# Mutating a minibinder against DsbH

The target is the disulfide bond reductase DsbH from Flavobacteriaceae.

Target sequence: MKKLLFLAAFFIGFSALAQEEVKLNWLTDFEEAKKISKKEKKPILIYFTGSDWCPPCKMLKEDFFYTKKFKKKSKNFVLVMADFPRRIDIITDAERQQNRKLAQKYNTKNKFPNLVAVNHKGKELDNIMSYNMMRNTNRHYKFLDKVLKNY

Starting binder sequence: QLQQTMQRIAEMFQQMIEEYQGEEQIELLEFYLNDLDNEPWVSEMFSGGIDEDDEEYAQYAAFFEEFKAEMRPVFRQQLEQARAQQ

Predicted complex (target, then binder):
């Protein structure tokens, strides 16, 4: 009894010690995102990333996406992740085909990370390419604000 | 500030490499070495989005060359170790 409660408390404690994560509602289906965008009158934010190989994408996640400030701003967008992993088991073949088509249209310079804002019809509104060692997220928030102001 | 950013970039490469073993780790290390040699998205972590005429461009391009020189032998050693563990 006492040892069992200690082990259960350890696993429960470990889960409770997992920091409060900033949870974002990333969609992976662009057609679904367009429907939500139309219904809720929100622009779509397409995030081009390499989840298993892209260090600057990981750095942007830490500096920008995993912040309370971005979470608050993100409620005004429909978020779409366009992932390009090197492993074959992270995304489905259908998602891979969709993401290739999205990149052919919206990421023609093959930049990672890249954030592209589009309307519910898929018309590109604006973009912000790359994330370099200056680590300047104010440019990213100005990008978000500009998209929302003009929408 | 820039030196801290270079160190953080190197750590993120290592974190990604360490998430894999065997063939997947070998393939990732080969990919990283190839991109260092061909200057695609890796060079843009340093000078991407900066106009070539900007005074800062040369500084960040030089940091990429320094990063390349430091990381190439590290990635090669990791690749040799990963291959030996097959």
């Amino acid at each position: 009894m006492k040892k069992l409660l200690f082990l259960a408390a350890f696993f429960i404690g470990f889960s409770a010690l997992a920091q409060e994560e900033v949870k974002l509602n990333w969609l992976t289906d662009f057609e679904e995102a367009k429907k939500i965008s139309k219904k809720e009158k929100k622009p779509i934010l397409i995030y081009f990333t390499g989840s298993d190989w892209c260090p600057p994408c990981k750095m942007l996640k830490e500096d920008f996406f995993y912040t309370k400030k971005f979470k608050k701003k993100s409620k005004n967008f429909v978020l779409v992740m366009a992932d390009f992993p090197r492993r074959i088991d992270i995304i489905t073949d259908a998602e891979r085909q969709q993401n290739r088509k999205l990149a052919q249209k919206y990421n023609t310079k093959n930049k990672f990370p890249n954030l592209v804002a589009v309307n519910h019809k898929g018309k590109e509104l604006d973009n912000i390419m790359s994330y370099n060692m200056m680590r300047n997220t104010n440019r990213h928030y100005k990008f978000l604000d500009k998209v929302l102001k003009n929408y | 500030q820039l030196q801290q950013t270079m160190q953080r970039i190197a750590e993120m490469f290592q974190q990604m490499i360490e998430e894999y073993q065997g063939e997947e780790q070998i393939e990732l290390l080969e990919f990283y070495l190839n991109d260092l040699d061909n200057e695609p998205w890796v060079s843009e972590m340093f000078s991407g989005g900066i106009d070539e005429d900007d005074e800062e461009y040369a500084q960040y391009a030089a940091f990429f060359e320094e990063f390349k020189a430091e990381m190439r032998p590290v990635f090669r050693q990791q690749l040799e170790q990963a291959r030996a563990q097959q």

All structures and binding effects here are computed, not measured, and may be mistaken.

## Trial 1: Met12→Asn

Met12, in the binder's first helix, rests against the target's Pro55, Lys58 and Met59. Mutating it to asparagine leaves a weaker predicted binder, so the starting design remains the parent, the best design so far. The variant cannot be placed reliably on the target, so its contacts are unknown. A short polar amide probably covers this patch less well than methionine.

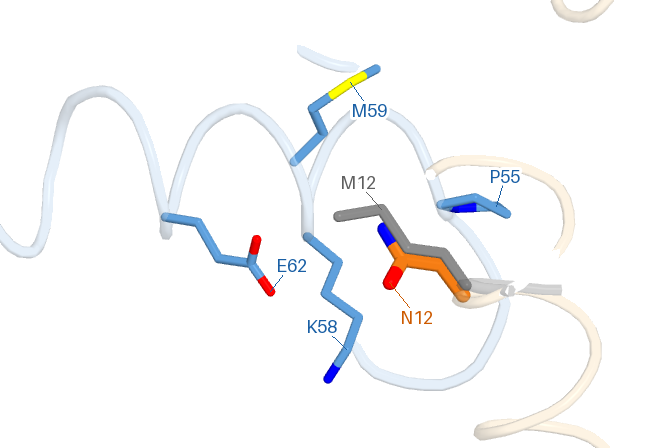
Met12→Asn laid onto the parent's pose, with the old side chain gray, the new one orange, and target Pro55, Lys58, Met59 and Glu62 blue. These views use one predicted model apiece and draw its polar contacts as dashes; the text goes by what most predictions agree on, which may be fewer bonds.

## Trial 2: Thr5→Pro

Thr5, early in binder helix 1, touches the target's Met133 and Arg135. Proline here is a predicted improvement on the parent and is carried forward.

Pro5 touches only Met133, but contacts shift elsewhere. Binder Ile9 reaches Met133 as Leu2 leaves it, and binder Glu19 and Glu24 form salt bridges with target Lys58 and Arg87, respectively. Binder Arg8 loses its salt bridge to target Glu62, and binder Tyr20 its hydrogen bond to target Asp52. Proline is often tolerated near the start of a helix, and its rigidity may reseat this one favorably.

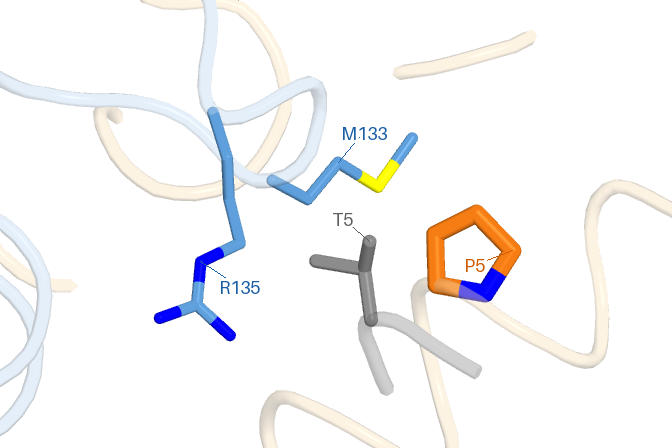
Thr5→Pro beside target Met133 and Arg135.

## Trial 3: Met12→Ile

In the new parent, binder Met12 lies against target Met59. The isoleucine variant is predicted to bind about as strongly as the parent and is not kept. Ile12 touches target Pro55, Lys58 and Met59, and binder Met45 also reaches Met59. One nonpolar side chain seems to stand in for another, and the added contacts bring no clear benefit.

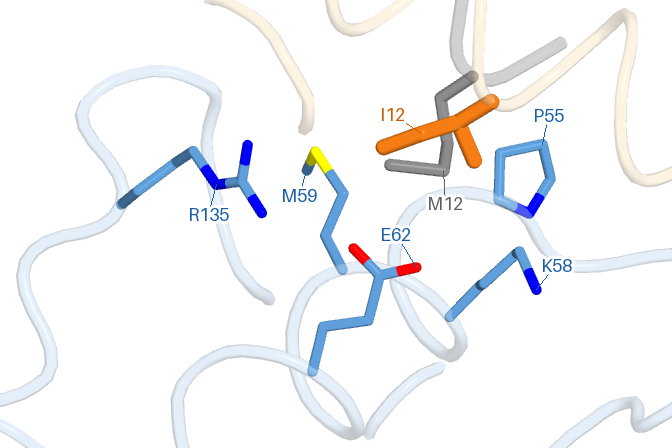
Met12→Ile with target Pro55, Lys58, Met59, Glu62 and Arg135.

## Trial 4: Trp41→Leu

Trp41, in binder helix 3, covers the target's Trp53, Pro55 and Pro56. Incorporating leucine is expected to reduce affinity, so tryptophan stays. Leu41 retains Trp53 and Pro56 but misses Pro55. Binder Tyr32 also loses Pro55, and binder Gln15 loses target Lys58. Leucine is probably too small to span the rings that the broad indole covers.

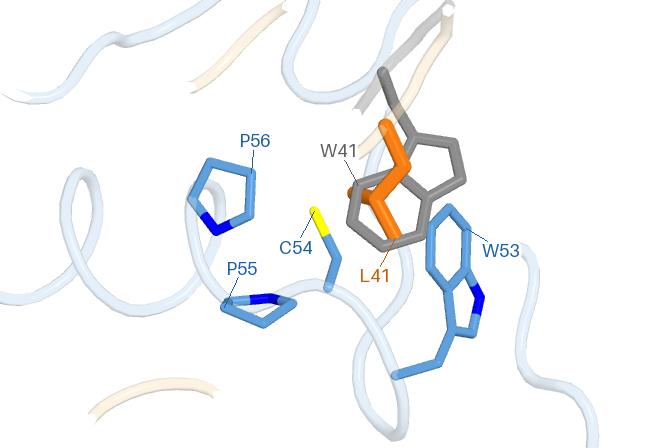
Trp41→Leu with target Trp53, Cys54, Pro55 and Pro56, the parent laid onto the new pose.

## Trial 5: Phe46→Tyr

Phe46, also in binder helix 3, sits against target Met133. Tyrosine leaves the design a much weaker binder in the prediction and is dropped. Tyr46 still meets Met133, while binder Tyr32 loses target Pro55. These changes hardly explain so large an effect; the added hydroxyl may be costly to bury without a partner.

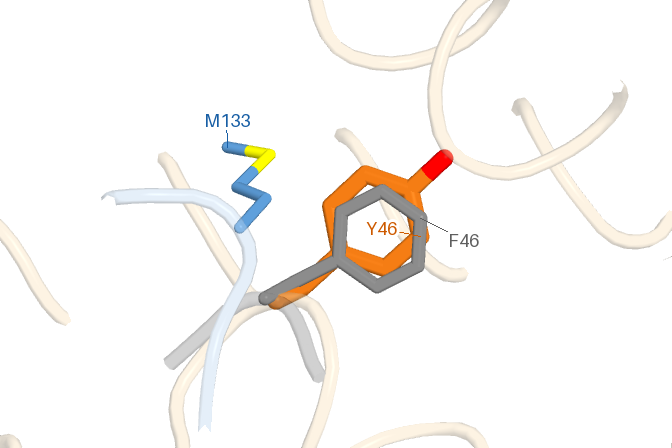
Phe46→Tyr beside target Met133.

## Trial 6: Phe46→Val

This mutation exchanges the same binder ring on target Met133 for a small, branched side chain. The computed result is a large regression from the parent, which keeps Phe46. Val46 still touches Met133, so contacts alone do not account for the loss. Valine fills less space and favors helices less, and either could matter.

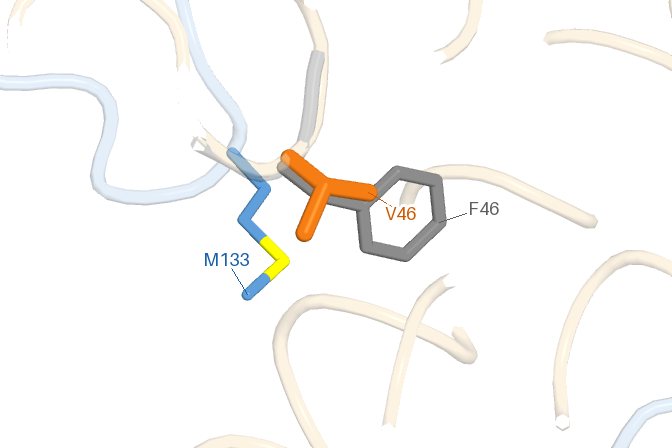
Phe46→Val with target Met133, the parent laid onto the new pose.

## Trial 7: Tyr32→Phe

Tyr32, in binder helix 2, leans on target Trp53 and Pro55 and hydrogen-bonds to the Trp53 backbone. The phenylalanine variant is predicted to bind far less strongly than the parent and is discarded. No dependable bound structure emerges. Since only the hydroxyl is removed, loss of its hydrogen bond is the likely cause.

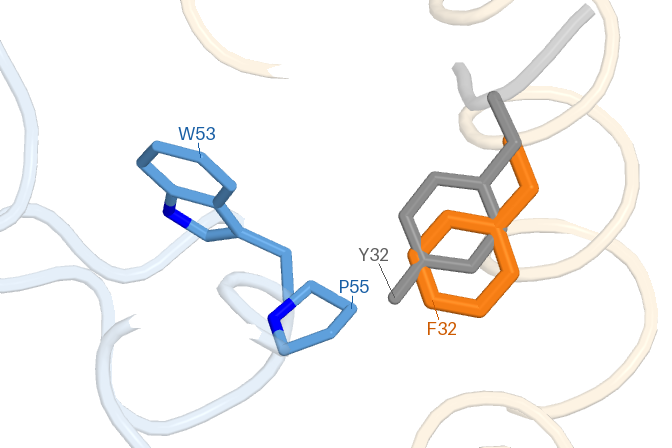
Tyr32→Phe near target Trp53 and Pro55.

## Trial 8: Phe46→Ile

Binder Phe46, on target Met133, now becomes isoleucine, one carbon larger than valine. Incorporating it is predicted to reduce affinity sharply, and the parent stands. Ile46 only grazes target Asn132 and Met133, and binder Tyr32 loses target Pro55. Together, the tyrosine, valine and isoleucine results suggest that this site favors a flat, wholly nonpolar ring.

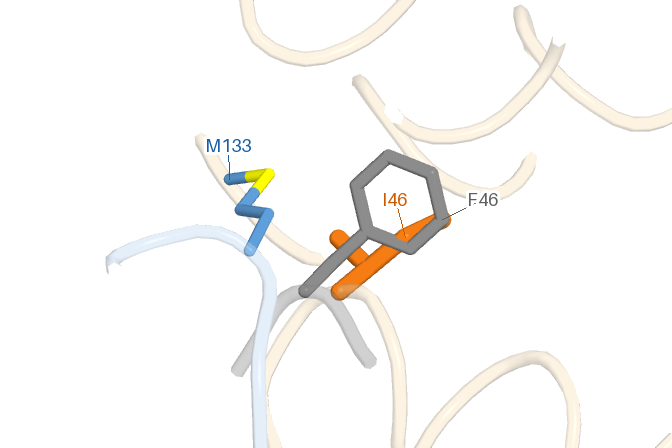
Phe46→Ile beside target Met133.

## Trial 9: Arg8→Glu

Arg8, in binder helix 1, has no lasting contact with the target in the parent. Reversing its charge with glutamate yields a stronger predicted binder, and the parent becomes Thr5→Pro/Arg8→Glu. Glu8 forms a salt bridge with target Arg135. The gain plausibly comes from placing an attractive charge where a like charge sat before.

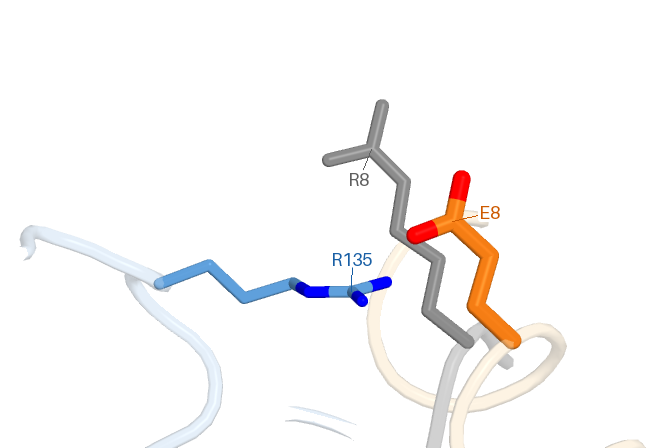
Arg8→Glu with target Arg135.

## Trial 10: Pro40→Asn

Pro40, in binder helix 3, just brushes target Lys111. Asparagine is modelled as a regression from the parent, so proline remains. Asn40 makes the same faint contact, leaving the result unexplained by the interface. Proline may help set the start of the helix that carries Trp41.

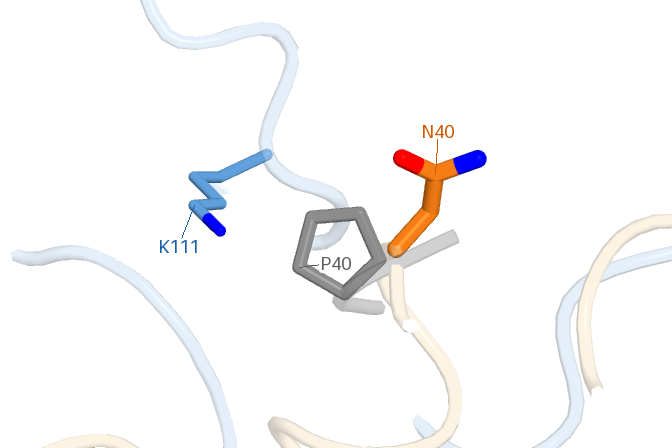
Pro40→Asn near target Lys111.

## Trial 11: Phe13→Ile

Phe13, in binder helix 1, presses against target Pro55. The isoleucine variant is expected to bind much less strongly than the parent and is set aside.

Ile13 still touches Pro55, and binder Met45 gains target Met59. However, binder Trp41 loses target Pro55 and Pro56, and binder Glu44 no longer lies against target Lys111. The Phe13 ring may therefore brace helix 3 as well as meet the target directly.

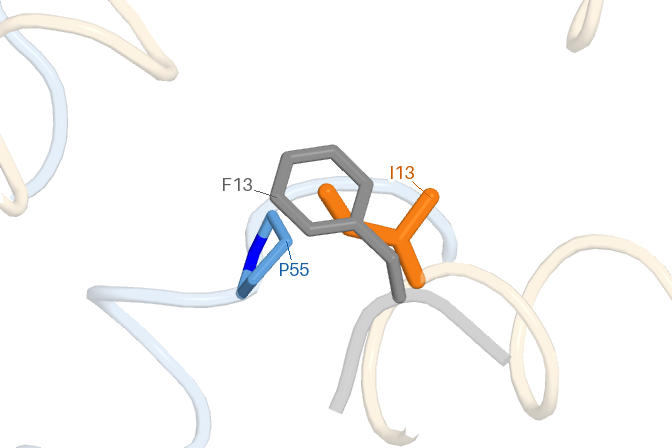
Phe13→Ile beside target Pro55.

## Trial 12: Ser47→Thr

Ser47, in binder helix 3, does not consistently reach the target. Incorporating threonine leaves predicted affinity essentially unaltered, and the parent is retained. Thr47 finds no steady partner either, so its extra methyl group probably has little to act on.

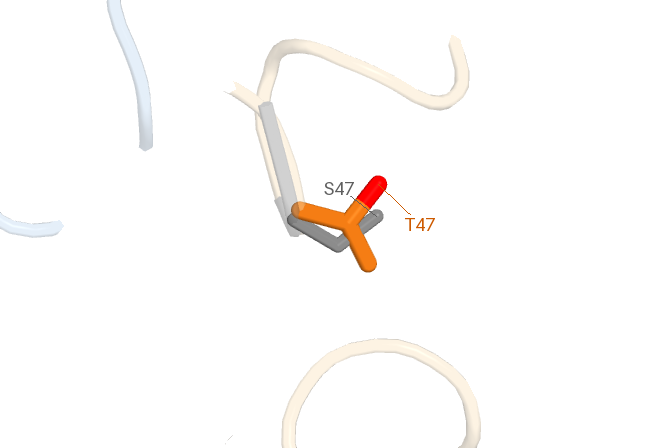
Ser47→Thr, the parent laid onto the new pose, with no target residue near enough to draw.

## Trial 13: Tyr32→Phe

This mutation recurs in a parent that now carries Glu8, where binder Tyr32 touches target Trp53 and hydrogen-bonds to its backbone. The prediction is again a large regression, and tyrosine stays.

This time the contacts can be read: Phe32 rests on target Pro55 instead of Trp53. Binder Met16 gains target Cys54, while binder Glu24 stops lying against target Arg87. The hydroxyl appears to anchor the ring at Trp53.

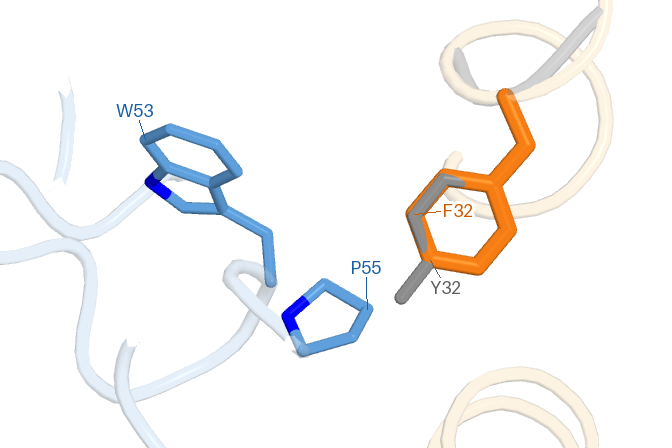
Tyr32→Phe with target Trp53 and Pro55, the parent laid onto the new pose.

## Trial 14: Met12→Tyr

Binder Met12 currently touches target Lys58 and Met59. Tyrosine makes the design a stronger binder in the model, and the parent becomes Thr5→Pro/Arg8→Glu/Met12→Tyr.

Tyr12 spreads across target Pro55, Lys58, Met59, Glu62 and Arg135, hydrogen-bonding to Glu62 and Arg135. It seems to suit a mixed surface, with its ring covering the nonpolar part and its hydroxyl reaching the charged edge. Asparagine is polar too, but lacks both the ring and the reach.

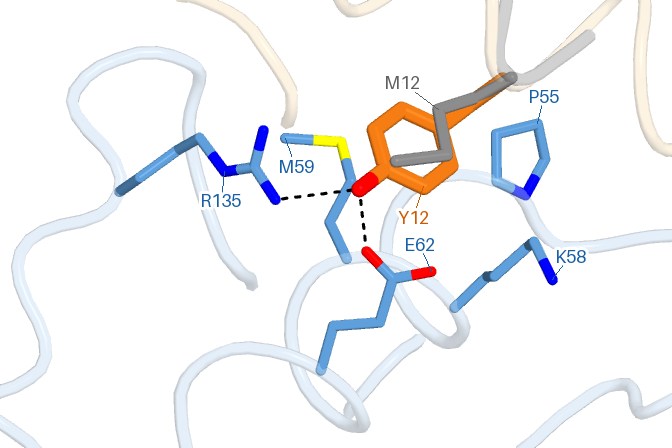
Met12→Tyr among target Pro55, Lys58, Met59, Glu62 and Arg135.

## Trial 15: Tyr12→Leu

Leucine replaces binder Tyr12, which covers that patch and hydrogen-bonds to target Glu62 and Arg135. The variant is predicted to bind less strongly than the parent and is not adopted. Leu12 touches only target Lys58 and Met59, as methionine did, and binder Ile9 loses Met59. The smaller footprint and missing hydrogen bonds probably explain the decline.

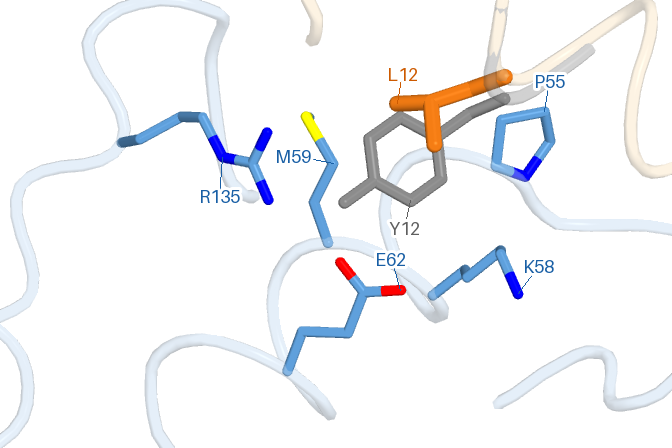
Tyr12→Leu with target Pro55, Lys58, Met59, Glu62 and Arg135.

## Trial 16: Tyr12→Trp

Binder Tyr12, stretching from target Pro55 to Glu62 and Arg135, gives way to a larger aromatic. Incorporating tryptophan is expected to cut affinity greatly, so tyrosine is kept. Trp12 touches only target Met59 and Arg135, without hydrogen bonds, and binder Ile9 again loses Met59. The indole may be too bulky to settle here, and it cannot put a polar group where tyrosine does.

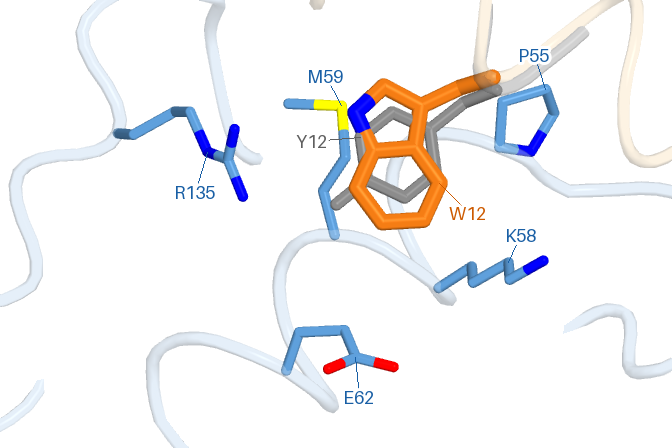
Tyr12→Trp with target Pro55, Lys58, Met59, Glu62 and Arg135.

## The final design: Thr5→Pro/Arg8→Glu/Met12→Tyr

The best design carries three mutations, all in helix 1. It is predicted to bind far better than the starting design, and its interface is modelled with confidence.

Final binder sequence: QLQQPMQEIAEYFQQMIEEYQGEEQIELLEFYLNDLDNEPWVSEMFSGGIDEDDEEYAQYAAFFEEFKAEMRPVFRQQLEQARAQQ

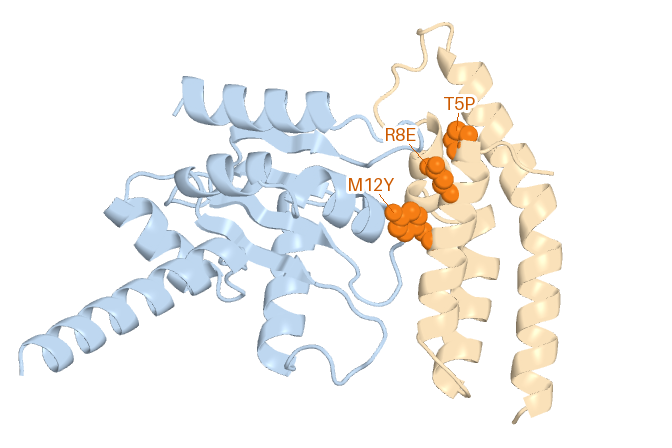
The final complex, with the target pale blue, the binder pale orange, and the side chains changed by Thr5→Pro/Arg8→Glu/Met12→Tyr as orange spheres.

## What DsbH wants from a binder

Around the target's Trp53, Pro55 and Pro56, the predictions favor aromatic binder residues: Phe13, Trp41 and Tyr32, whose hydroxyl meets the Trp53 backbone. Target Met133 is a second hub, surrounded by binder Pro5, Ile9, Phe46, Tyr60 and Phe63, with a backbone hydrogen bond to binder Met45. There, proline is favored over threonine at position 5, and phenylalanine over every alternative tried at 46.

Near the target's charges, the predictions favor complementary groups: binder Glu8 for target Arg135, and binder Tyr12 for target Glu62 and Arg135. Binder Glu24 and Glu44 also pair with target Arg87 and Lys111, though neither is mutated in these trials.

The predictions disfavor shrinking the binder's rings at 13, 41 or 46 to aliphatic side chains, removing the hydroxyl at 32, adding one at 46, or replacing Pro40 with asparagine. At position 12, short polar, purely aliphatic and oversized aromatic side chains all fall short of tyrosine in predicted binding.